# Side-chain changes in a minibinder against tRNA 2-thiouridine synthesizing protein E

## The starting design and its pose

The starting design was a 77-residue helical minibinder directed at a bacterial protein annotated as tRNA 2-thiouridine synthesizing protein E / dissimilatory sulfite reductase, gamma subunit. All structures and binding outcomes here were computed, not measured.

Starting design: SDEEKEQRRLFRELLIQYKEMKRLVKRAKKSGASKEFIQQAEDYEFLYKDLLKNAEGGIPRPIVKIMFSILMYFKNQ

Target: MGVLVVGSKSIQTDDEGYLVNFSDWSKEVAEAIAKQEGIEQLTDRHWVVIEFMQKEFKEHGTGPSMRKLTKESGVSTKELYELFPKGPAKKAAKIAGIKKPVGCV

The predicted pose of the binder on its target:
């Protein structure tokens, strides 16, 4: 178990940095996680991906596959790796406050 | 130019990786690997295809390196 500190709040995470409770998520929390992941600023294009991840989780109980993400989010594979270097599905899911994606490397 | 030569090399390398990923998927299906493994491998095969389809804007060297690491992950399973 880990902890993310955002302002005066201590937010529970798992050992890999994923939020334990989605109810703790906010845009401020997302920005804090993004900085930990090496992303200086979340642009509008980042938010396209993050919001798609949240919508998918809300509708299906899991985040999308990389294939579904590239086919349906409006963001190509190339742009995904530019926005979220070294593991876009994992990084985007973490920032979105949803569960670790299954089957993503 | 040197940039054009590097882009051709990166494209060729990515294409080689894509072909190997396709062979891996076929072998996994033939050998009766789990449905989960096959689905994961097929998802990344698609990502290779998508990267190659969108190569006109240039292929960043770090993406080719990341995709190679992913291919090696699947080969070592």
């Amino acid at each position: 178990m880990g902890v993310l500190v955002v302002g005066s709040k201590s937010i529970q995470t798992d050992d890999e940095g994923y939020l334990v409770n989605f109810s703790d998520w906010s845009k401020e929390v997302a920005e804090a996680i993004a900085k930990q992941e090496g992303i200086e600023q979340l642009t509008d294009r980042h938010w396209v991906v993050i919001e798609f991840m949240q919508k998918e989780f809300k509708e299906h109980g899991t985040g999308p596959s990389m294939r579904k993400l590239t086919k349906e989010s409006g963001v190509s594979t190339k742009e995904l790796y530019e926005l979220f270097p070294k593991g876009p599905a994992k990084k985007a899911a973490k920032i979105a406050g949803i569960k670790k994606p299954v089957g993503c490397v | 130019s040197d940039e054009e030569k590097e882009q051709r090399r990166l494209f060729r390398e990515l294409l080689i990786q894509y072909k190997e990923m396709k062979r891996l998927v076929k072998r996994a299906k033939k050998s009766g690997a789990s449905k989960e493994f096959i689905q994961q491998a097929e998802d990344y095969e698609f990502l290779y295809k998508d990267l190659l389809k969108n190569a006109e804007g240039g292929i960043p060297r770090p993406i080719v390196k990341i995709m190679f690491s992913i291919l090696m992950y699947f080969k070592n399973q």

Target residues are labelled as such throughout, and all others belong to the binder. Helix 2 supplied much of the interface. Gln40 rested on target Gly103, Asp43 lay against target Arg67, and Tyr44 touched target Val105 and hydrogen-bonded to its backbone. Phe46, Leu47, Asp50 and Leu51 covered a surface formed by target Met66, Arg67, Thr70, Lys71, Thr77 and Lys78.

In the following loop, the backbones of Gly57 and Gly58 formed hydrogen bonds with target Lys78. Helix 3 then ran back across the site, placing Ile63 and Ile66 on target Tyr81, and Ile70 and Tyr73 on target Val105. Each candidate was built from and compared with the working design, meaning the best design up to that point.

## The middle of helix 2 and its helix 3 neighbours

Leu51Ile + Ile63Thr was a heavy loser for predicted binding. Leu51 had rested against target Thr77 and Lys78, and Ile63 against target Lys78 and Tyr81, but the candidate could not be placed reliably. Isoleucine branches closer to the backbone than leucine, and threonine is smaller and more polar than isoleucine. Either change could have disturbed the packing around target Lys78.

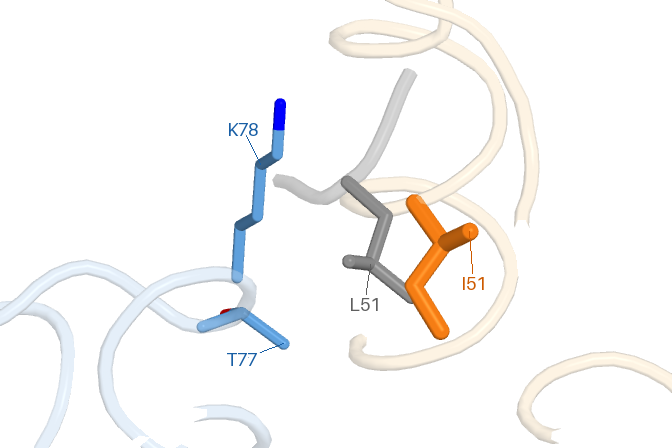
Leu51Ile beside target Thr77 and Lys78, with the old side chain in gray, the new one in orange and target residues in blue. Dashes in these pictures mark polar contacts in a single prediction; some don't hold up in repeat predictions, and the text doesn't count them.

Phe46Met merited a look because it severely impaired predicted binding. The phenylalanine ring had lain against target Arg67 and Lys71, whose long side chains offer nonpolar surface beneath their charged tips. With methionine, no dependable pose emerged. This suggested that hydrophobicity alone was insufficient and that the broad, rigid ring mattered.

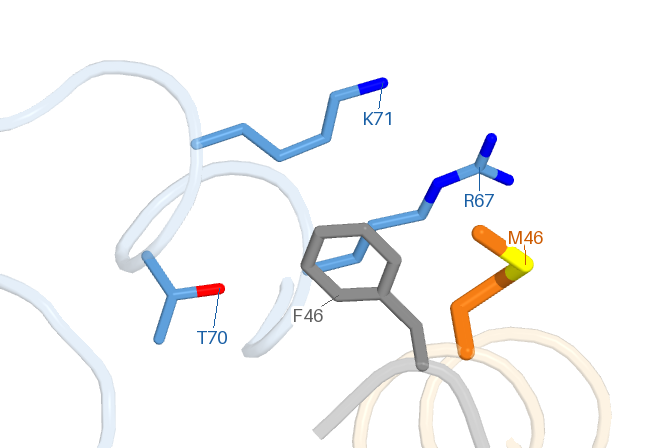
Phe46Met with target Arg67, Thr70 and Lys71.

The predicted affinity of Leu51Val was classed as badly compromised. The binder's position became uncertain once leucine no longer met target Thr77 and Lys78. Valine is shorter and less favorable in a helix, so lost reach or a less stable helix 2 may have been responsible.

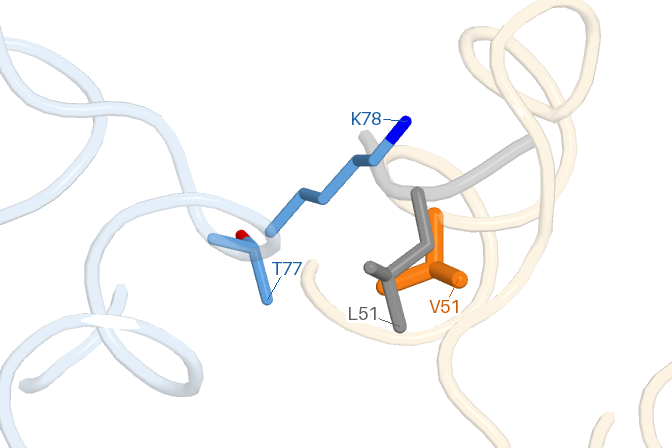
Leu51Val next to target Thr77 and Lys78.

Phe46Ser was expected to make a far looser binder than the working design. Serine's small polar side chain offers little to replace a ring lying on target Arg67 and Lys71. The missing surface plausibly explained why the complex could not be modelled with confidence.

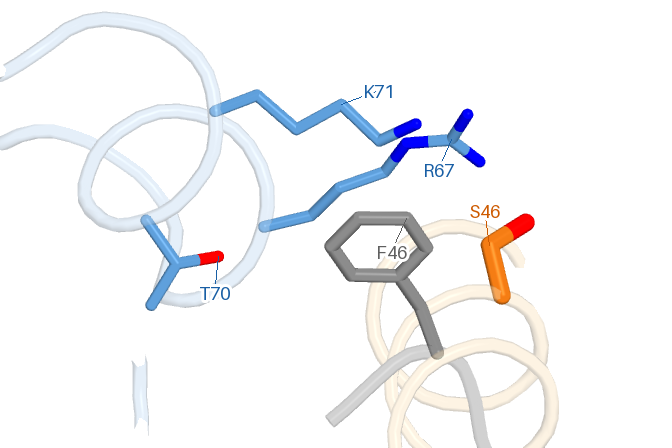
Phe46Ser near target Arg67, Thr70 and Lys71.

What Met67Arg did to predicted binding was to reduce it sharply. Met67, on helix 3, had only grazed target Tyr81, so that contact hardly accounted for the loss, and the candidate gave no trustworthy pose to inspect. One possibility was that a charged group was poorly tolerated among the nonpolar side chains on this face.

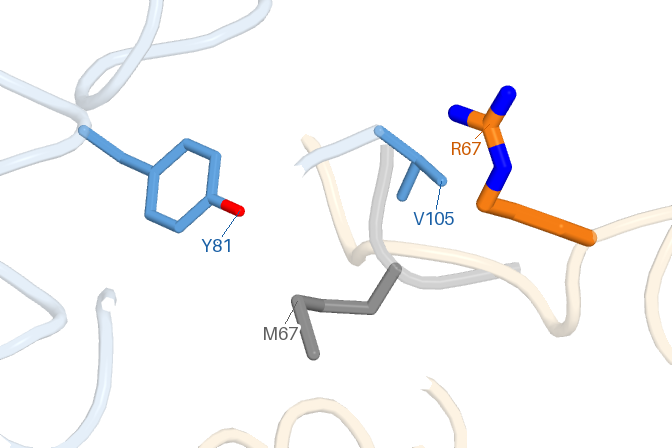
Met67Arg laid onto the earlier design's pose, with target Tyr81 and Val105.

## The target's C-terminal loop and the length of helix 2

According to the prediction, Gln40Leu + Ile70Met made the binder worse at holding the target. Both new side chains kept their predecessors' partners, Leu40 on target Gly103 and Met70 on target Val105. However, Tyr44 lost its hydrogen bond to the backbone of target Val105. A shift around the target's C-terminus may have caused the decline, although this candidate could not show which change was responsible.

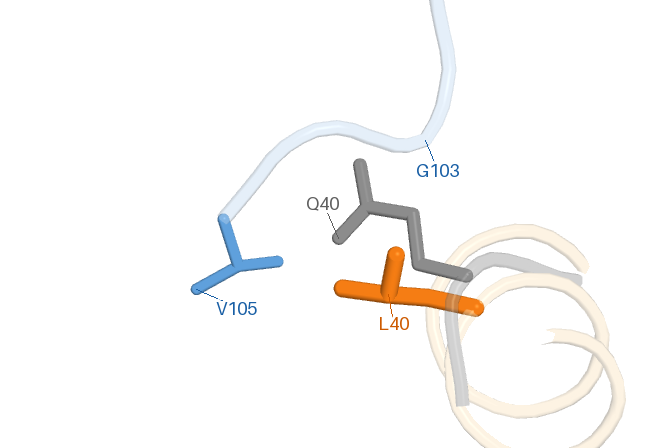
Gln40Leu with target Gly103 and Val105.

Tyr44Ile + Leu47Asn counted as a loser for modelled binding by a wide margin. No reliable pose remained. Isoleucine lacks the ring and hydroxyl with which Tyr44 had engaged target Val105, while asparagine put a polar amide where Leu47 had nestled among target Met66, Thr70 and Thr77. Either loss could have been enough.

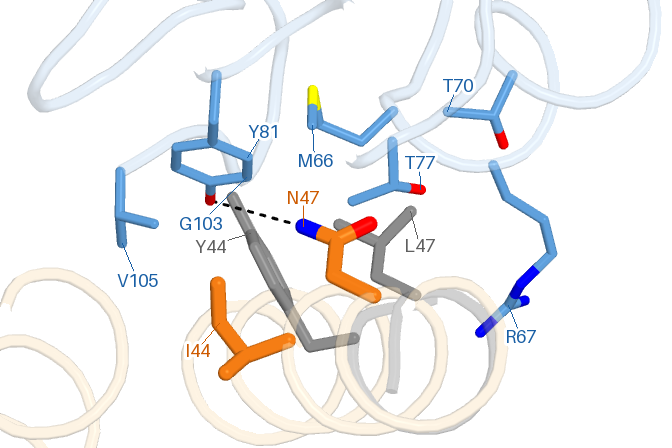
Tyr44Ile + Leu47Asn among target Met66, Arg67, Thr70, Thr77, Tyr81, Gly103 and Val105.

Leu51Trp + Gly57Gln was of interest because it greatly weakened predicted binding. Both original residues had engaged target Lys78, Leu51 through packing and Gly57 through its backbone, and the candidate's placement was unresolved. Tryptophan may have been too bulky, or glutamine may have restricted a loop shape that glycine allowed.

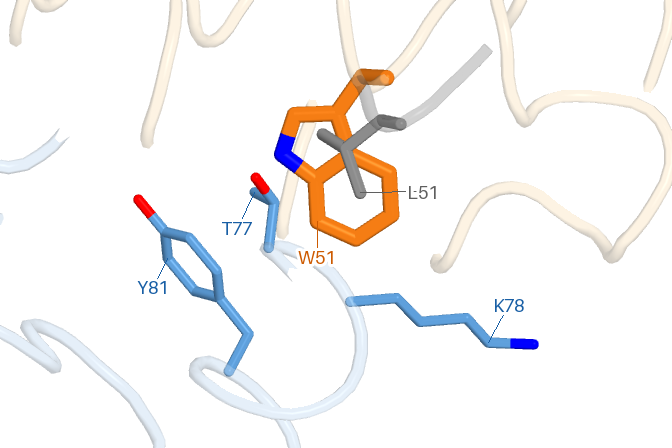
Leu51Trp beside target Thr77, Lys78 and Tyr81.

For Phe46Asp, computed affinity fell into the severely compromised class. A carboxylate might seem a natural partner for target Arg67 and Lys71, but it yielded no credible pose. Salt bridges exposed to water often contribute little, and opposite charge apparently could not substitute for the ring's packing.

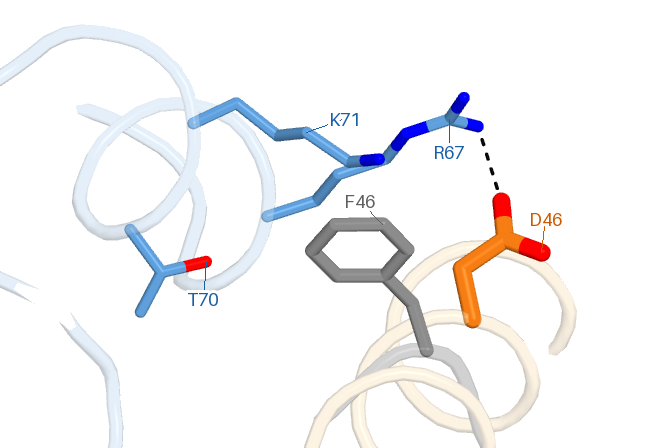
Phe46Asp with target Arg67, Thr70 and Lys71.

Asp50His was predicted to give a much looser binder than the working design. Asp50 had sat against target Thr77 and hydrogen-bonded to both its backbone and its side chain, an arrangement well suited to a compact carboxylate. Histidine is larger and usually neutral, and probably could not reproduce that geometry. Its own contacts could not be assigned with confidence.

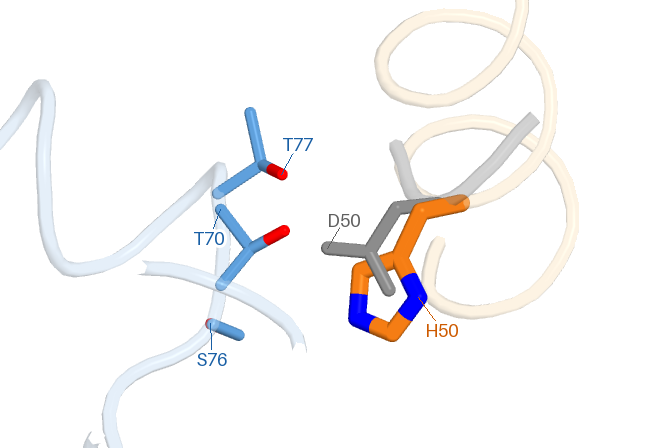
Asp50His laid onto the earlier design's pose, with target Thr70, Ser76 and Thr77.

The effect of Phe46Gln on modelled binding was a steep reduction. Glutamine has the length to approach target Arg67 and Lys71, yet the binder found no well-defined position. A flexible, polar side chain seemed a poor stand-in for a flat aromatic face. The starting design remained the working design.

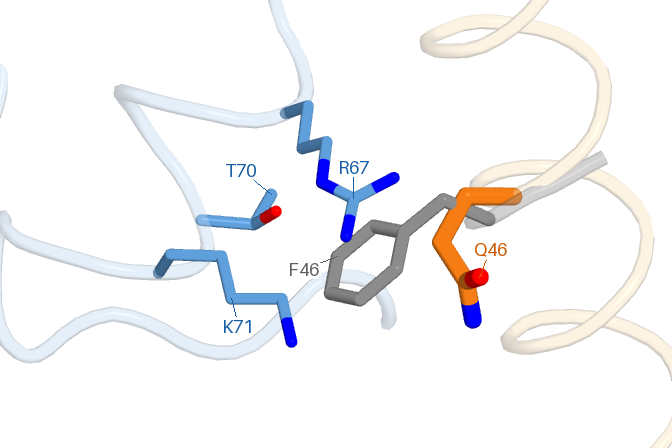
Phe46Gln near target Arg67, Thr70 and Lys71.

By the prediction, Gln40Met made the binder better at holding the target. Methionine rested on target Gly103 just as glutamine had, so no new partner explained the gain. Glycine leaves its backbone open to close approach, and a nonpolar side chain of similar length may have fitted there at a lower cost in displaced water. Gln40Met was carried into the working design.

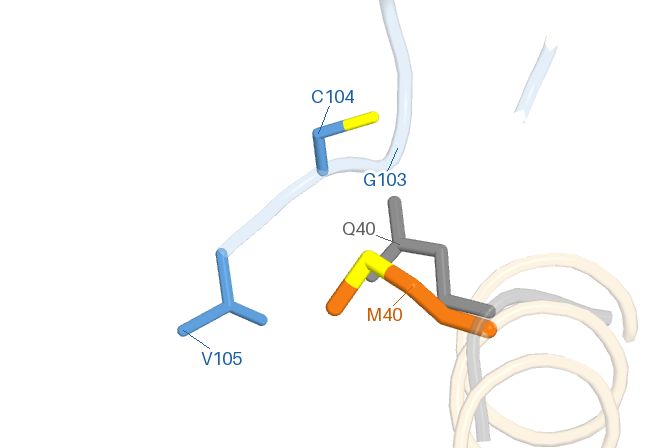
Gln40Met beside target Gly103, Cys104 and Val105.

## The packed face and the outer surface

Leu47Tyr + Tyr73Ile came out as a major loser for predicted binding. In the working design, Leu47 touched target Met66 and Thr77, and Tyr73 covered target Val105. The candidate had no dependable pose. Tyrosine may have overfilled the central site, or isoleucine may have left the target's C-terminus less well covered, but the two effects could not be separated.

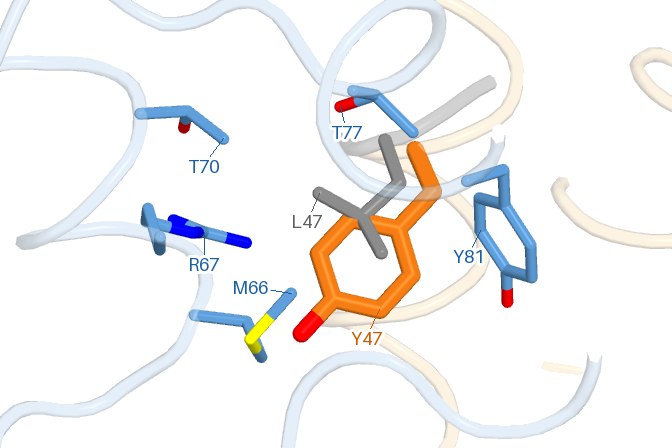
Leu47Tyr among target Met66, Arg67, Thr70, Thr77 and Tyr81.

Asp2Glu + Lys75Leu was worth noting because it left predicted binding about where it was. Neither position 2 on helix 1 nor position 75 on helix 3 touched the target consistently, before or after the change. That fitted the neutral outcome, and the pair was not retained.

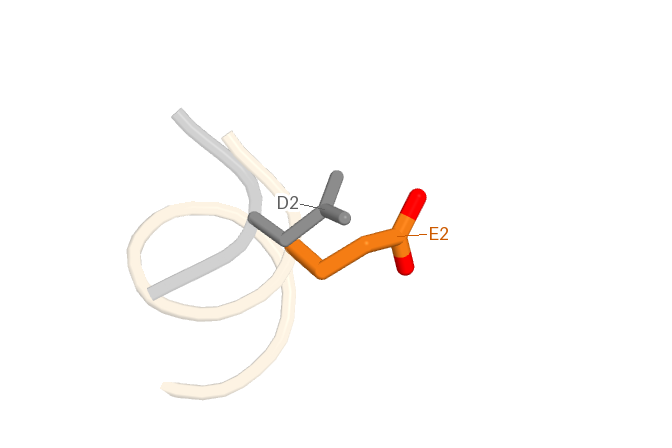
Asp2Glu, with no target residue close enough to be drawn.

The modelled affinity of Phe46Asn was classed as heavily compromised. Phe46 had spanned target Arg67, Thr70 and Lys71 in the working design, whereas the short amide left the pose in doubt. As with methionine, serine, aspartate and glutamine, removal of the aromatic ring was the simplest explanation.

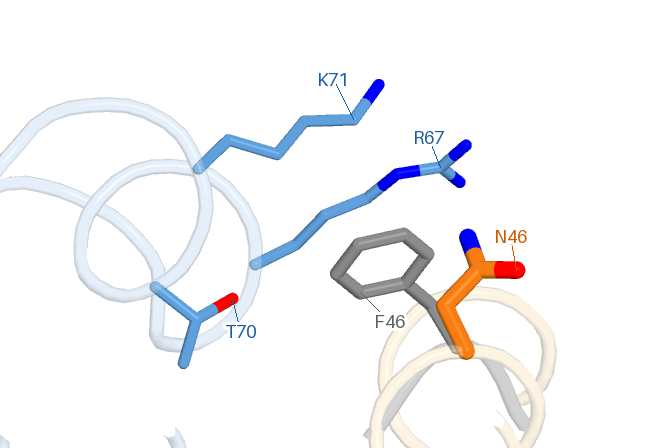
Phe46Asn laid onto the earlier design's pose, with target Arg67, Thr70 and Lys71.

## Target Tyr81 and the margins of the interface

Met67Phe was expected to make a tighter binder than the working design. By this stage Met67 lay against target Tyr81, and phenylalanine kept that contact while also reaching target Thr77. The ring probably filled the space between them more completely, a preference for nonpolar bulk that also fitted the loss with arginine. Met67Phe joined Gln40Met in the working design.

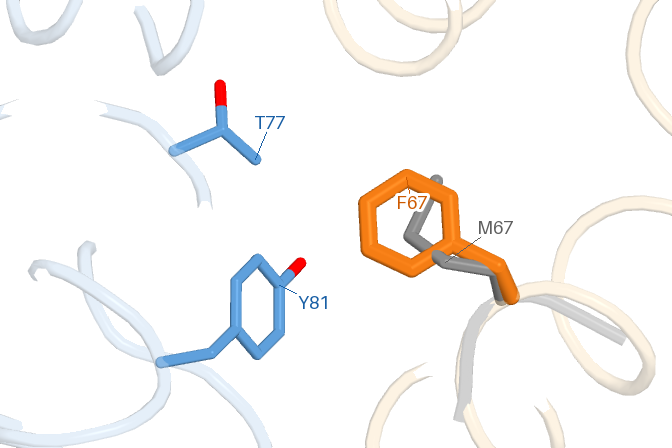
Met67Phe with target Thr77 and Tyr81.

What Tyr48Trp + Pro62Ser did to predicted binding was to improve it. Neither position made lasting contact with the target in either design, so the effect appeared indirect. Tyr44 gained packing against target Met66 and Cys104, while Leu47 lost its contact with target Thr77. Tryptophan may have adjusted the binder's internal packing, or serine may have relaxed the start of helix 3. Neither was tested alone, and both were carried forward.

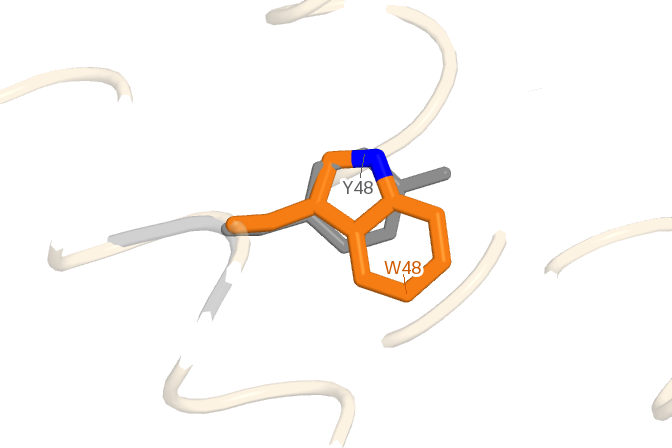
Tyr48Trp, with no target residue near enough to be shown.

According to the prediction, Glu3Ser made the binder no better or worse at holding the target. Neither side chain engaged the target steadily from this helix 1 position. Leu51 picked up a contact with target Thr77, without evident benefit, and the change was not kept.

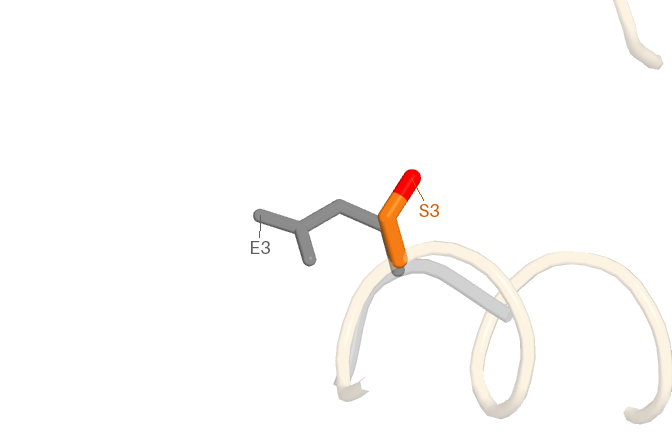
Glu3Ser, with no target residue within drawing range.

Met40Leu was best called neutral for predicted binding. Leucine rested on target Gly103 as methionine had. Elsewhere, Leu51 gained contact with target Thr77 and Tyr44 lost contact with target Cys104. Position 40 thus seemed to accept either nonpolar side chain. This pointed to Ile70Met as the likelier liability in Gln40Leu + Ile70Met, although the surrounding sequence had since changed. Met40 stayed.

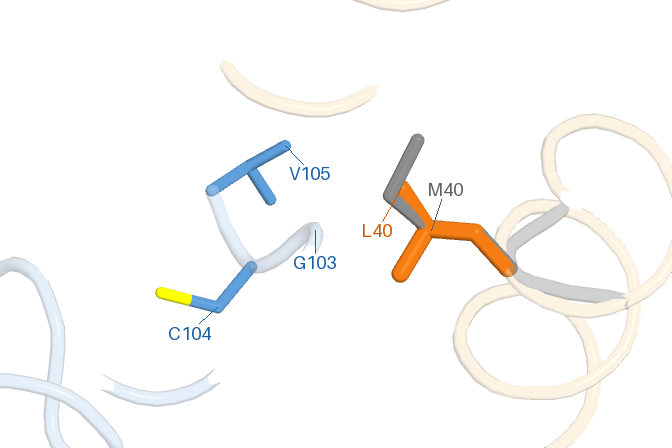
Met40Leu beside target Gly103, Cys104 and Val105.

## The interface as a whole

The best design overall carried Gln40Met + Tyr48Trp + Pro62Ser + Met67Phe. It was predicted to bind far better than the starting design, and its interface was modelled with confidence.

Final design: SDEEKEQRRLFRELLIQYKEMKRLVKRAKKSGASKEFIQMAEDYEFLWKDLLKNAEGGIPRSIVKIFFSILMYFKNQ

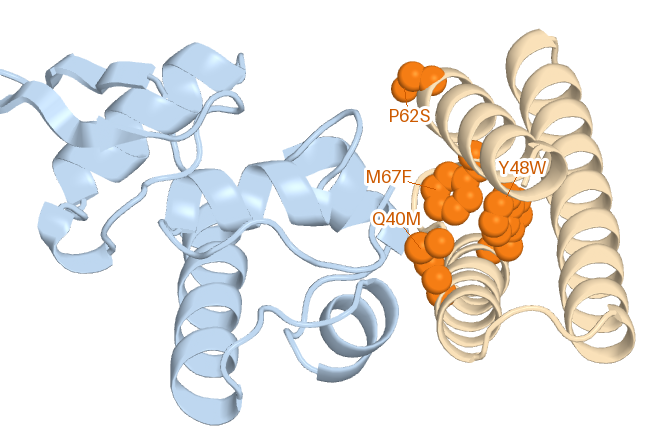
The final complex, with the target in pale blue, the binder in pale orange and the side chains that differ from the start as orange spheres.

On helix 2, the predictions favored an aromatic Phe46 against target Arg67 and Lys71, a compact hydrogen-bonding Asp50 at target Thr77, and the reach of Leu51 beside target Lys78. Single changes supported each of these. Paired changes argued less directly for keeping Tyr44 bonded to the backbone of target Val105, Leu47 on target Met66 and Thr70, and glycine in the loop that met target Lys78.

Around that core, the predictions favored methionine or leucine at position 40 over target Gly103, and phenylalanine at position 67 against target Thr77 and Tyr81. Ile63, Ile66, Ile70 and Tyr73 completed a largely nonpolar face on helix 3, and Trp48 with Ser62 helped as a pair from outside the contact surface. The predictions disfavored nonaromatic residues at position 46, even one of complementary charge, as well as histidine at 50, valine at 51 and arginine at 67.